# Swapping side chains on a nanobody against a bacterial asparaginase/glutaminase domain

The target was an asparaginase/glutaminase C-terminal domain-containing protein from a Chloroflexota bacterium, possibly just one domain of it. The binder was a 119-residue nanobody.

Target sequence: MSNHDTLPRVDIVYAYGGSDRLLIDAVRENRSDGMVMSGFGSGTFPPIMLEAGSDSIKEGMAVVLASRSTAGRIVSTPKTSKLGFVVADNLHPQKARILLMLSLTLTSDVVVIQEFFDEF

Starting nanobody: QVQLAETGGGLVQPGGARTLSCAASESVLSFNLMGWYRQAPGKPRELVAEISETGSTMYGDSLKGRFTISRDNAANTVNLQMNNLAPEDTALYYCNALRILRRGLHEYWGQGTQVTVSS

Predicted complex (target, then binder):
């Protein structure tokens, strides 16, 4: 069913009321190549999700912050930038996933990946 | 050259149902994301539904669970089941496909099929 040219694996995890870190930790433990974290429509994330995402980044995973809603924006902060998150401003999670998959075929450098997302 | 062909549009009564079908000139399995967008006159194009190569789906905010997207591998189509249609659903519905090919991102659009909801 699959061909020989396997694209990097990127999983999406969505924020919800009462979010915990269970799914993010599972993605990290399954060694996905990347992850898209989809925030609230306001563009914000529960702190526990950012903490878990940061742990995934420390283990070498590319992690993208995205929003499901055009009414919401992802607010890049010095904290999220310092932690190594990529920000997908105005790119909904499914498209962010596809762009990250492509990016990871080209580089593992988070700075270069952010440049791809800034240009999209 | 990829071609996407929409069928199933037309005139429908309020409260009615309709299935749109998008046939692709290549295997629907060759795309990373396929879906449906719509555009009403004077409004921006908006996402209706999309389905990824893993089967994951996403729907536009305004649909209230009335629409369902599916992929039919045997028919080589991506289908949109629309239920409980209202005049607000009147629009030109476009098939969209996206894939990574030769380290580039390629996006394709159909020409659209009109759905008109009137009493």
């Amino acid at each position: 069913m699959s061909n020989h040219d396997t694209l990097p694996r990127v999983d999406i995890v969505y924020a919800y009321g009462g979010s915990d870190r269970l799914l993010i930790d599972a993605v990290r433990e399954n060694r996905s190549d990347g992850m898209v974290m989809s925030g609230f429509g306001s563009g914000t994330f529960p702190p526990i999700m950012l903490e878990a995402g940061s742990d995934s980044i420390k283990e070498g995973m590319a992690v993208v912050l995205a929003s499901r809603s055009t009414a919401g924006r992802i607010v890049s902060t010095p904290k999220t930038s310092k932690l190594g998150f990529v920000v997908a401003d105005n790119l909904h999670p499914q498209k962010a996933r596809i762009l990250l998959m492509l990016s990871l075929t080209l580089t593992s450098d988070v700075v270069v990946i952010q440049e791809f997302f800034d240009e999209f | 050259q990829v071609q996407l062909a929409e069928t199933g549009g037309g005139l429908v009564q309020p409260g009615g149902a309709r299935t749109l079908s998008c046939a692709a000139s290549e295997s629907v399995l060759s795309f990373n994301l396929m879906g449906w967008y719509r555009q009403a006159p004077g409004k921006p194009r908006e996402l209706v539904a999309e389905i990824s190569e893993t089967g994951s789906t996403m729907y536009g905010d305004s649909l209230k669970g009335r629409f369902t997207i599916s992929r039919d591998n045997a028919a080589n189509t991506v289908n949109l089941q629309m239920n409980n249609l209202a005049p607000e659903d009147t629009a030109l519905y476009y098939c969209n496909a996206l894939r990574i090919l030769r380290r580039g991102l390629h996006e394709y659009w159909g020409q659209g099929t009109q759905v008109t909801v009137s009493s």

Residues are numbered sequentially along each chain, without an antibody numbering scheme. All structures here were modelled, so every effect on binding is a prediction, not a measurement.

The starting design sat against a target helix spanning Gln94 to Leu106. Its Asn32 and Leu33 in CDR1, and Leu98 and Ile100 in CDR3, gathered around the target's Ile98. Nearby, the binder's Glu53 and Glu107 formed salt bridges with the target's Arg97 and Lys95, respectively. The binder's Tyr37 hydrogen-bonded to Lys95, and its Glu50 to the target's His92.

Every swap was made in the nanobody, on the running best, which began as the starting design. A variant was carried forward only if it outranked the running best.

## Variant 1: p.Ile100Val

Ile100, in CDR3, nestled among the target's Leu7, Ile98, Met101 and Leu102. With valine there, the design was predicted to bind worse, and no reliable pose emerged. Valine keeps the branched shape but is one carbon shorter, so it probably filled this greasy patch less completely.

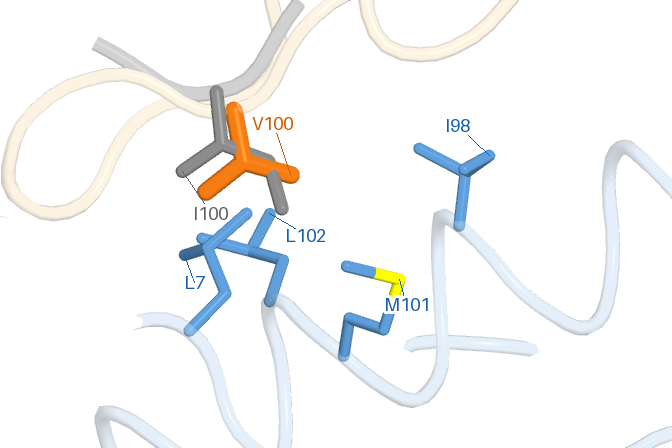
The p.Ile100Val swap beside target Leu7, Ile98, Met101 and Leu102, with the old side chain gray, the new one orange and target residues blue. Each close-up shows one of several predicted models, with close polar atoms joined by dashes; the discussion ignores those that don't recur across predictions.

## Variant 2: p.Leu33Val/p.Ile100Glu

Leu33 lay against the target's Gln94 and Ile98, while Ile100 occupied the neighboring hydrophobic patch. The calculation disfavored the pair and could not place the nanobody with confidence. Burying a carboxylate among nonpolar side chains is usually costly, though the shorter residue at 33 may also have contributed.

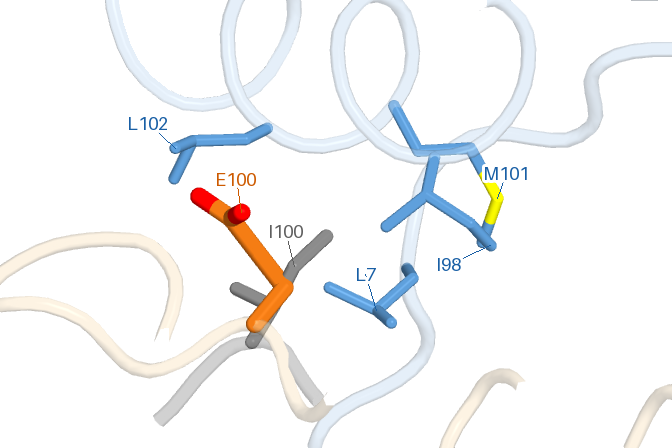
The p.Ile100Glu swap, laid onto the earlier design's pose, with target Leu7, Ile98, Met101 and Leu102.

## Variant 3: p.Glu53Asp/p.Leu105Ala

Glu53, in CDR2, paired with the target's Arg97, and Leu105, in CDR3, rested on the target's Phe120. The predicted effect was negative, with the binding pose left uncertain. Both swaps shortened a side chain: aspartate may have fallen short of the arginine, and alanine offers an aromatic ring little surface.

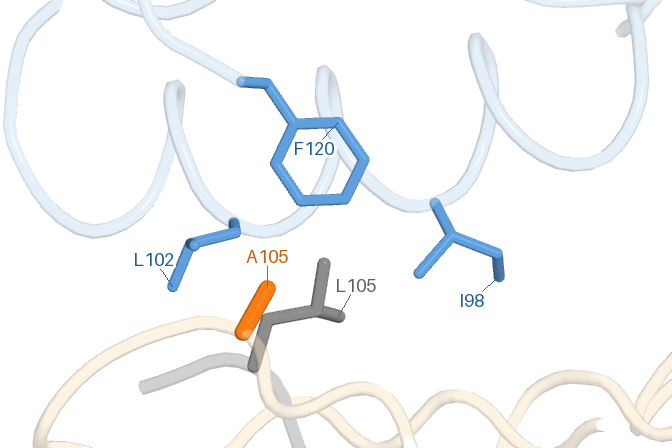
The p.Leu105Ala swap near target Ile98, Leu102 and Phe120.

## Variant 4: p.Asn32Leu

Asn32, in CDR1, leaned on the target's Ile98. The modelled interface improved, and this variant became the running best. Leu32 kept that contact and also reached the target's His4 and Leu7. Leucine is close to asparagine in size but nonpolar, which likely suited these surroundings and linked the helix contact to the target's N-terminal stretch.

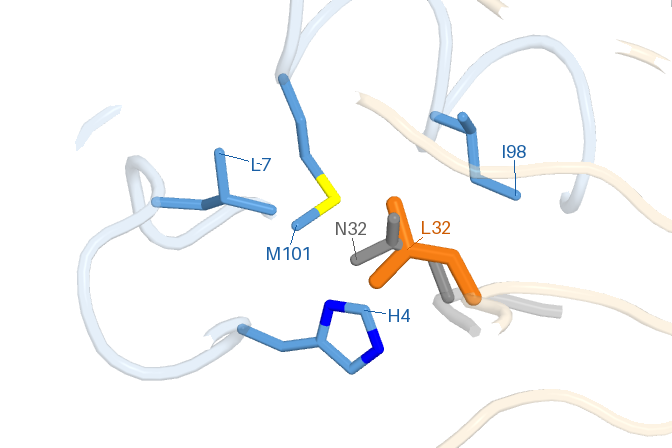
The p.Asn32Leu swap among target His4, Leu7, Ile98 and Met101.

## Variant 5: p.Ser30Asp/p.Glu107Asp

Ser30, in CDR1, only grazed the target's His4, while Glu107, in CDR3, was paired with the target's Lys95. This variant was predicted to bind worse. Asp107 retained the salt bridge and Asp30 brushed the target's Ser2 and His4, but the binder's Leu47 lost contact with the target's His92. That may reflect a small shift in seating, though the contacts do not settle the cause.

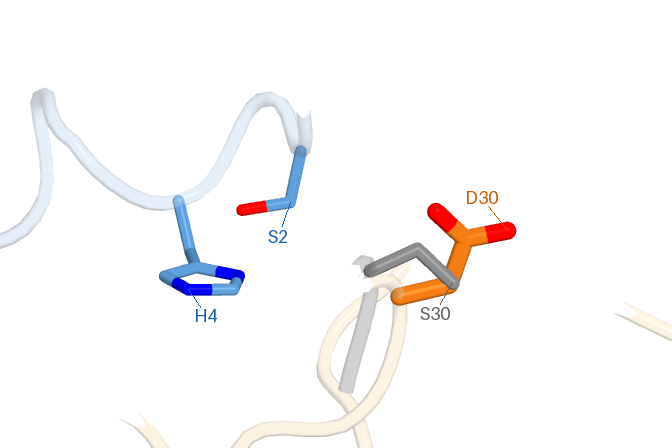
The p.Ser30Asp swap next to target Ser2 and His4.

## Variant 6: p.Phe31His/p.Leu33Ala

In CDR1, Phe31 skimmed the target's His4, and Leu33 covered the target's Gln94 and Ile98. The modelled interface deteriorated sharply, leaving no trustworthy pose. Alanine would strip away most of Leu33's packing surface, although a more polar ring at 31 could also have unsettled the loop.

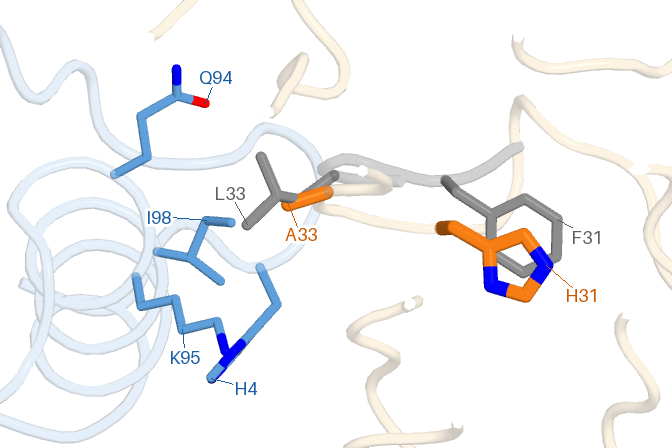
The p.Leu33Ala and p.Phe31His swaps with target His4, Gln94, Lys95 and Ile98.

## Variant 7: p.Ser30Lys/p.Leu32Tyr

Ser30 sat at the fringe by the target's His4, whereas Leu32 fitted against the target's His4, Leu7 and Ile98. The calculation strongly disfavored this combination and found no convincing placement. Tyrosine may have been too bulky for the space leucine filled, but the added lysine cannot be ruled out.

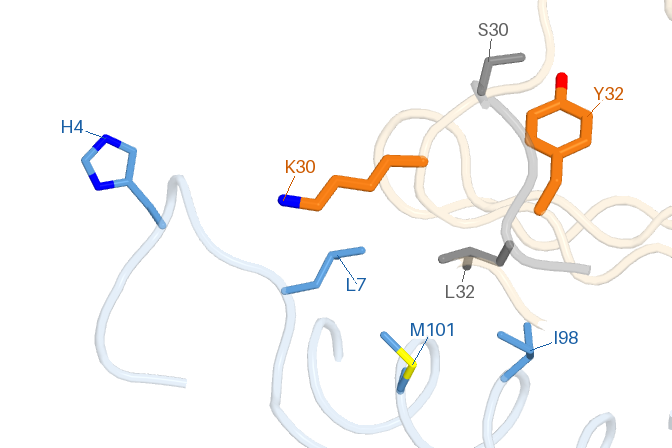
The p.Leu32Tyr and p.Ser30Lys swaps near target His4, Leu7, Ile98 and Met101.

## Variant 8: p.Leu32Tyr/p.Ile100Tyr

Leu32 and Ile100 both touched the target's Leu7 and Ile98, from CDR1 and CDR3 respectively. The predicted effect was strongly negative, and the pose was unresolved. Two rigid rings, each with a hydroxyl to satisfy, plausibly overcrowded a surface that had accommodated aliphatic side chains.

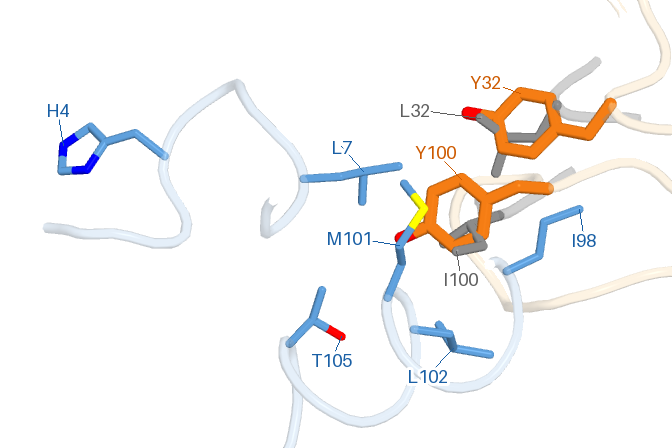
The p.Ile100Tyr and p.Leu32Tyr swaps with target His4, Leu7, Ile98, Met101, Leu102 and Thr105.

## Variant 9: p.Leu29Ser/p.Phe31Tyr

Leu29 hydrogen-bonded through its backbone to the target's His4, which Phe31 met only lightly. The variant was predicted to bind much worse and had no dependable pose. Contacts alone do not explain this, since serine has the same backbone. These hydrophobic residues may have been holding CDR1 in shape.

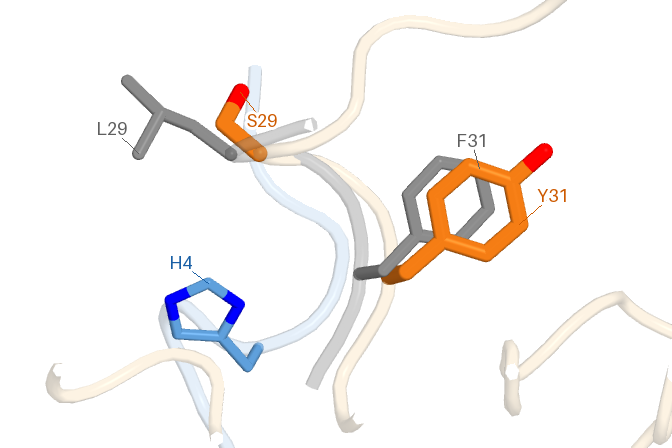
The p.Leu29Ser and p.Phe31Tyr swaps beside target His4.

## Variant 10: p.Leu98Pro

The binder's Leu98, in CDR3, lay along the target's Lys95 and Ile98. With proline, the modelled interface deteriorated severely, and the nanobody could not be positioned reliably. Proline removes a backbone hydrogen-bond donor, restricts the chain and has little reach, so it probably harmed both loop shape and packing.

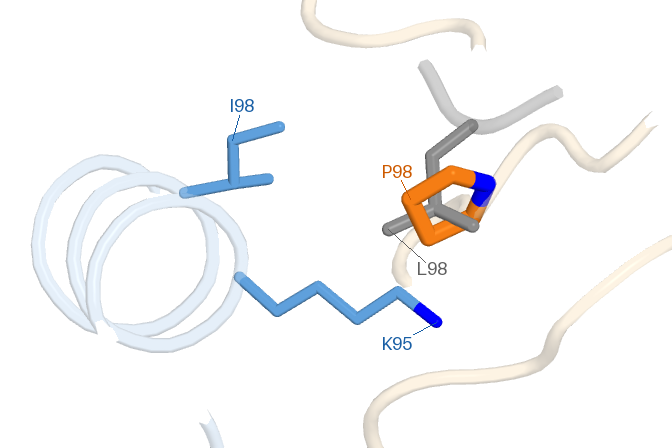
The p.Leu98Pro swap facing target Lys95 and Ile98.

## Variant 11: p.Met58Glu/p.Leu98Met

Met58, in CDR2, contacted the target's Arg68, His92, Pro93 and Gln94, while Leu98 met the target's Lys95 and Ile98. The calculation favored this pair, which became the running best.

Glu58 formed a salt bridge with the target's Arg68, hydrogen-bonded to its Tyr14, and lay against Tyr14 and Gln94. Met98 kept leucine's partners. An acid plausibly suited this polar corner better than methionine, but neither swap was tested alone.

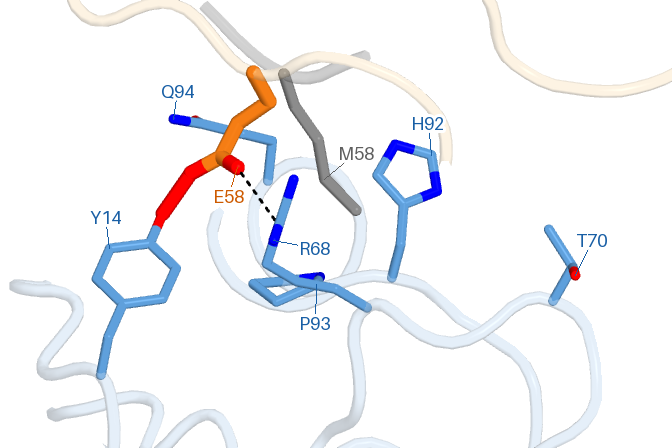
The p.Met58Glu swap among target Tyr14, Arg68, Thr70, His92, Pro93 and Gln94.

## Variant 12: p.Ser30Ile/p.Leu101Lys

Ser30 brushed the target's Ser2 and His4, and Leu101, in CDR3, rested against the target's Met1. The predicted effect was negative. Ile30 made only glancing contact with His4, and Lys101 found no stable partner. The pair seems to have given up a hydrophobic contact without gaining a replacement.

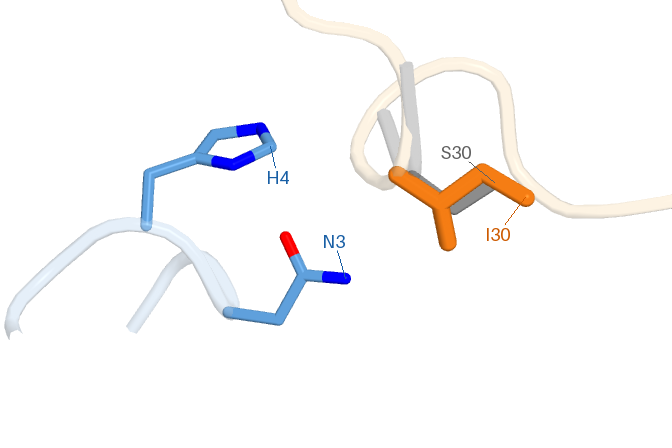
The p.Ser30Ile swap near target Asn3 and His4.

## Variant 13: p.Phe31Met/p.Ile100Tyr

Phe31 lay at the edge of the target's His4, and Ile100 sat among the target's Leu7, Ile98, Met101 and Leu102. This design was predicted to bind far worse, with no credible pose. Tyrosine at 100 had now appeared in two heavily disfavored variants, suggesting a poor fit, though it had a companion swap each time.

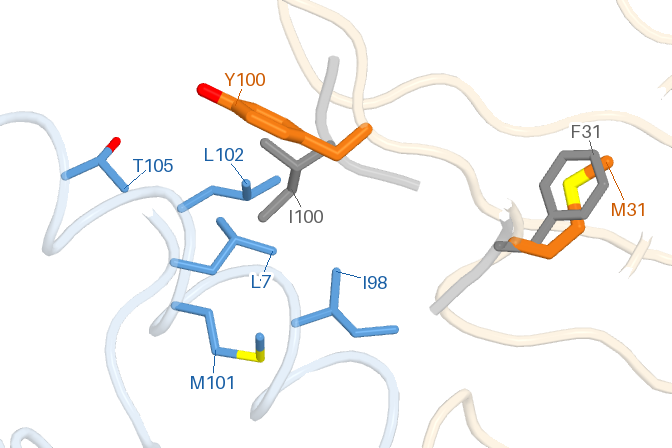
The p.Ile100Tyr and p.Phe31Met swaps with target Leu7, Ile98, Met101, Leu102 and Thr105.

## Variant 14: p.Ser30Lys/p.Ile100Met

Ser30 was a marginal neighbor of the target's Ser2 and His4, while Ile100 still filled the hydrophobic patch. The modelled interface deteriorated markedly, and the binding geometry became uncertain. Methionine is nonpolar but unbranched, so shape may matter at 100. However, Lys30 had also featured in variant 7 and could be responsible.

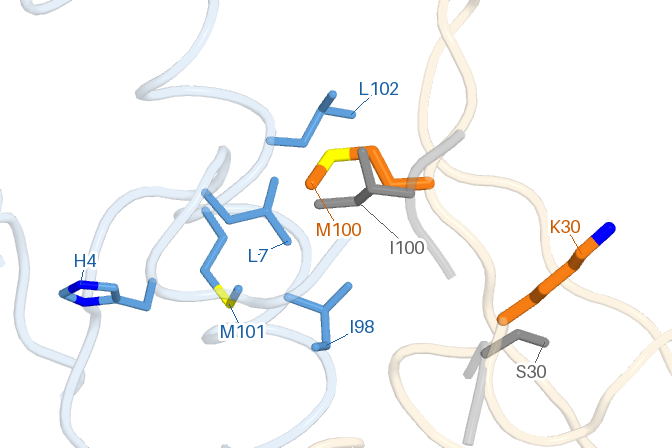
The p.Ile100Met and p.Ser30Lys swaps near target His4, Leu7, Ile98, Met101 and Leu102.

## Variant 15: p.Met98Glu

The binder's Met98 ran alongside the target's Lys95 and Ile98. Glutamate here was strongly disfavored by the calculation. It formed a salt bridge with Lys95 and still touched Ile98, but the binder's Tyr37 lost its hydrogen bond to that lysine. The new charge probably competed for an already satisfied partner while paying to sit beside a nonpolar one.

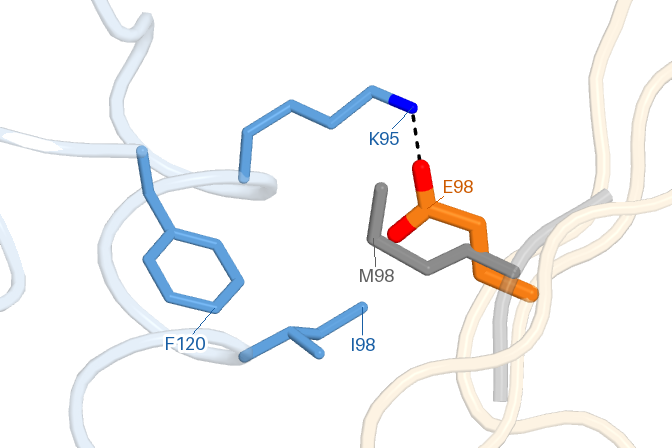
The p.Met98Glu swap with target Lys95, Ile98 and Phe120.

## Variant 16: p.Arg103Leu/p.Gly104Arg

In CDR3, Arg103 hydrogen-bonded to the backbone of the target's Thr105 and leaned on its Leu106, while Gly104 grazed the target's Leu102. The predicted effect was positive, making this the running best.

Leu103 gave up the hydrogen bond but stayed against Leu106, and Arg104 hardly engaged Leu102. Leucine may be the more natural neighbor for Leu106, and replacing glycine may have stiffened the loop. Their contributions could not be separated.

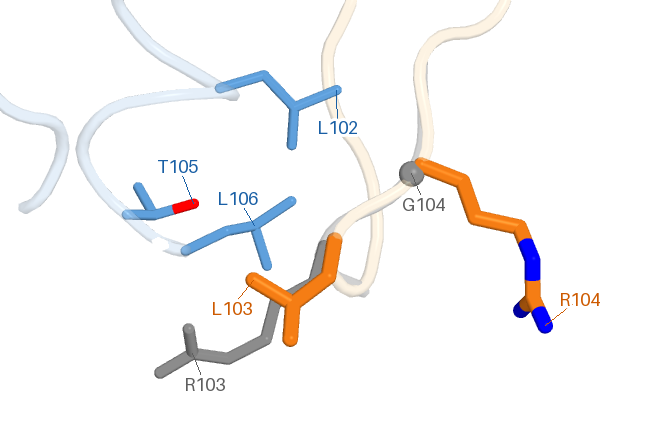
The p.Arg103Leu and p.Gly104Arg swaps beside target Leu102, Thr105 and Leu106.

## Variant 17: p.Leu33Pro/p.Thr54Ile

Leu33 pressed against the target's Gln94 and Ile98, and Thr54, in CDR2, lightly touched the target's Arg97. The pair was predicted to bind much worse and yielded no settled pose. Proline could have distorted CDR1 while removing leucine's packing, though isoleucine at 54 may have added to the cost.

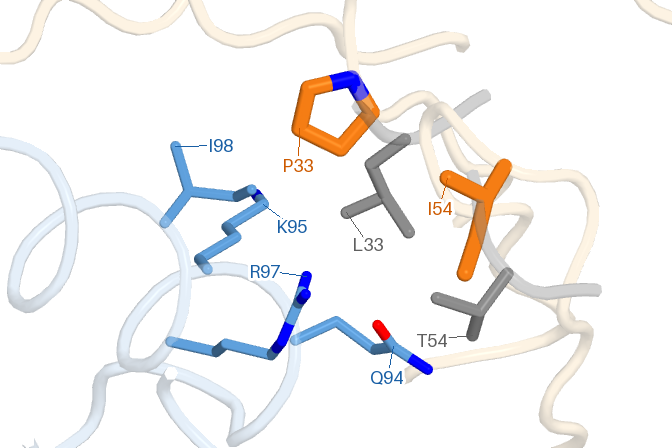
The p.Leu33Pro and p.Thr54Ile swaps near target Gln94, Lys95, Arg97 and Ile98.

## Variant 18: p.Leu32Gly/p.Leu33Ile

Leu32 and Leu33 shared the target's Ile98, with Leu32 also reaching its His4 and Leu7, and Leu33 its Gln94. The modelled interface deteriorated greatly. Gly32 only skimmed the target's Arg97 and Ile98, and Ile33 kept just Gln94.

The binder's Leu29 and Glu53 lost the target's His4, and its Ser56 lost a hydrogen bond to Gln94. New contacts, from binder Asn96 to target Lys95 and from binder Met98 to target Phe120, did not compensate. Weaker packing around Ile98 apparently let the nanobody shift.

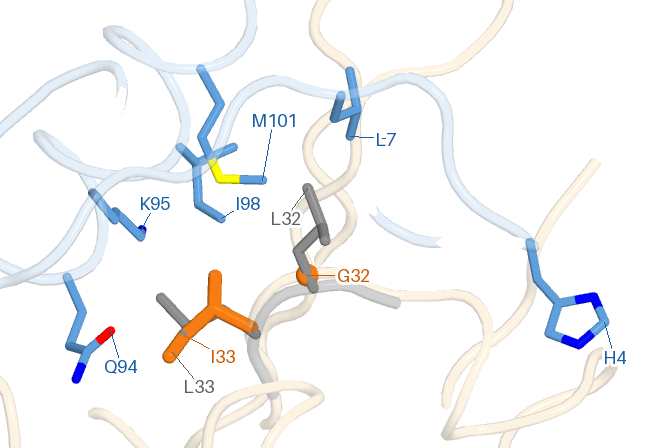
The p.Leu33Ile and p.Leu32Gly swaps with target His4, Leu7, Gln94, Lys95, Ile98 and Met101.

## Variant 19: p.Met98Leu/p.Leu103Gly

The binder's Met98 touched the target's Lys95 and Ile98, and Leu103 sat against the target's Leu106. The calculation disfavored the change. Leu98 kept the same partners, but Gly103 lost Leu106 and merely brushed the target's Leu102. The binder's Ser56 also lost its hydrogen bond to the target's Gln94. The missing side chain at 103 is a plausible cause, so this does not establish that methionine beats leucine at 98.

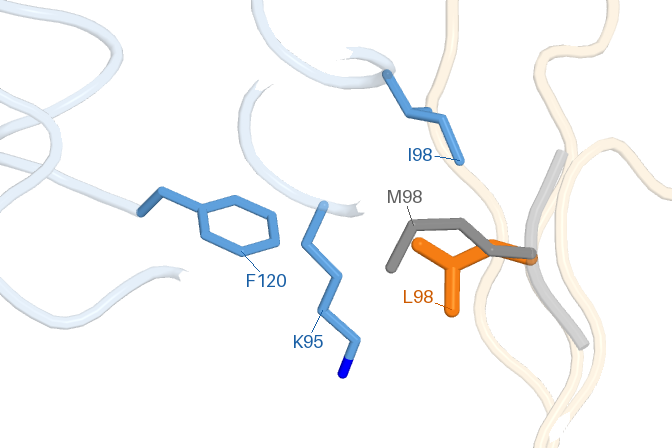
The p.Met98Leu swap near target Lys95, Ile98 and Phe120.

## The final design

The overall best was variant 16, carrying p.Asn32Leu/p.Met58Glu/p.Leu98Met/p.Arg103Leu/p.Gly104Arg. It was predicted to bind far better than the starting design, although its modelled interface was only moderately confident.

Final nanobody: QVQLAETGGGLVQPGGARTLSCAASESVLSFLLMGWYRQAPGKPRELVAEISETGSTEYGDSLKGRFTISRDNAANTVNLQMNNLAPEDTALYYCNAMRILRLRLHEYWGQGTQVTVSS

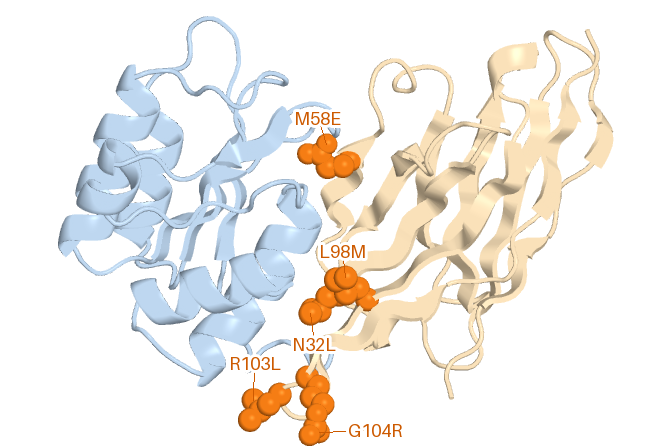
The whole final complex, with the target pale blue, the binder pale orange and side chains that differ from the start as orange spheres.

## What this target wants

The predictions favored medium-sized nonpolar side chains around the target's Ile98: binder Leu32, Leu33, Ile100, and methionine or leucine at 98. Single swaps supported leucine over asparagine at 32 and isoleucine over valine at 100. Farther out, binder Leu103 and Leu105 covered the target's Leu106 and Phe120.

Around that core, the favored design supplied polar partners. Binder Tyr37 and Glu107 held target Lys95, Glu53 paired with target Arg97, Glu50 bonded to target His92, and Ser56 to target Gln94. Binder Glu58 kept its hydrogen bond to target Tyr14, although its Arg68 salt bridge was not seen in the final model. The CDR1 backbone at 29 and 30 bonded to target His4.

The predictions argued against proline or glutamate at binder position 98, even when glutamate gained a salt bridge. With less certainty, because the swaps came in pairs, they also argued against tyrosine at 32 or 100, charge at 100, shrinking the hydrophobic side chains, and altering positions 29 to 31.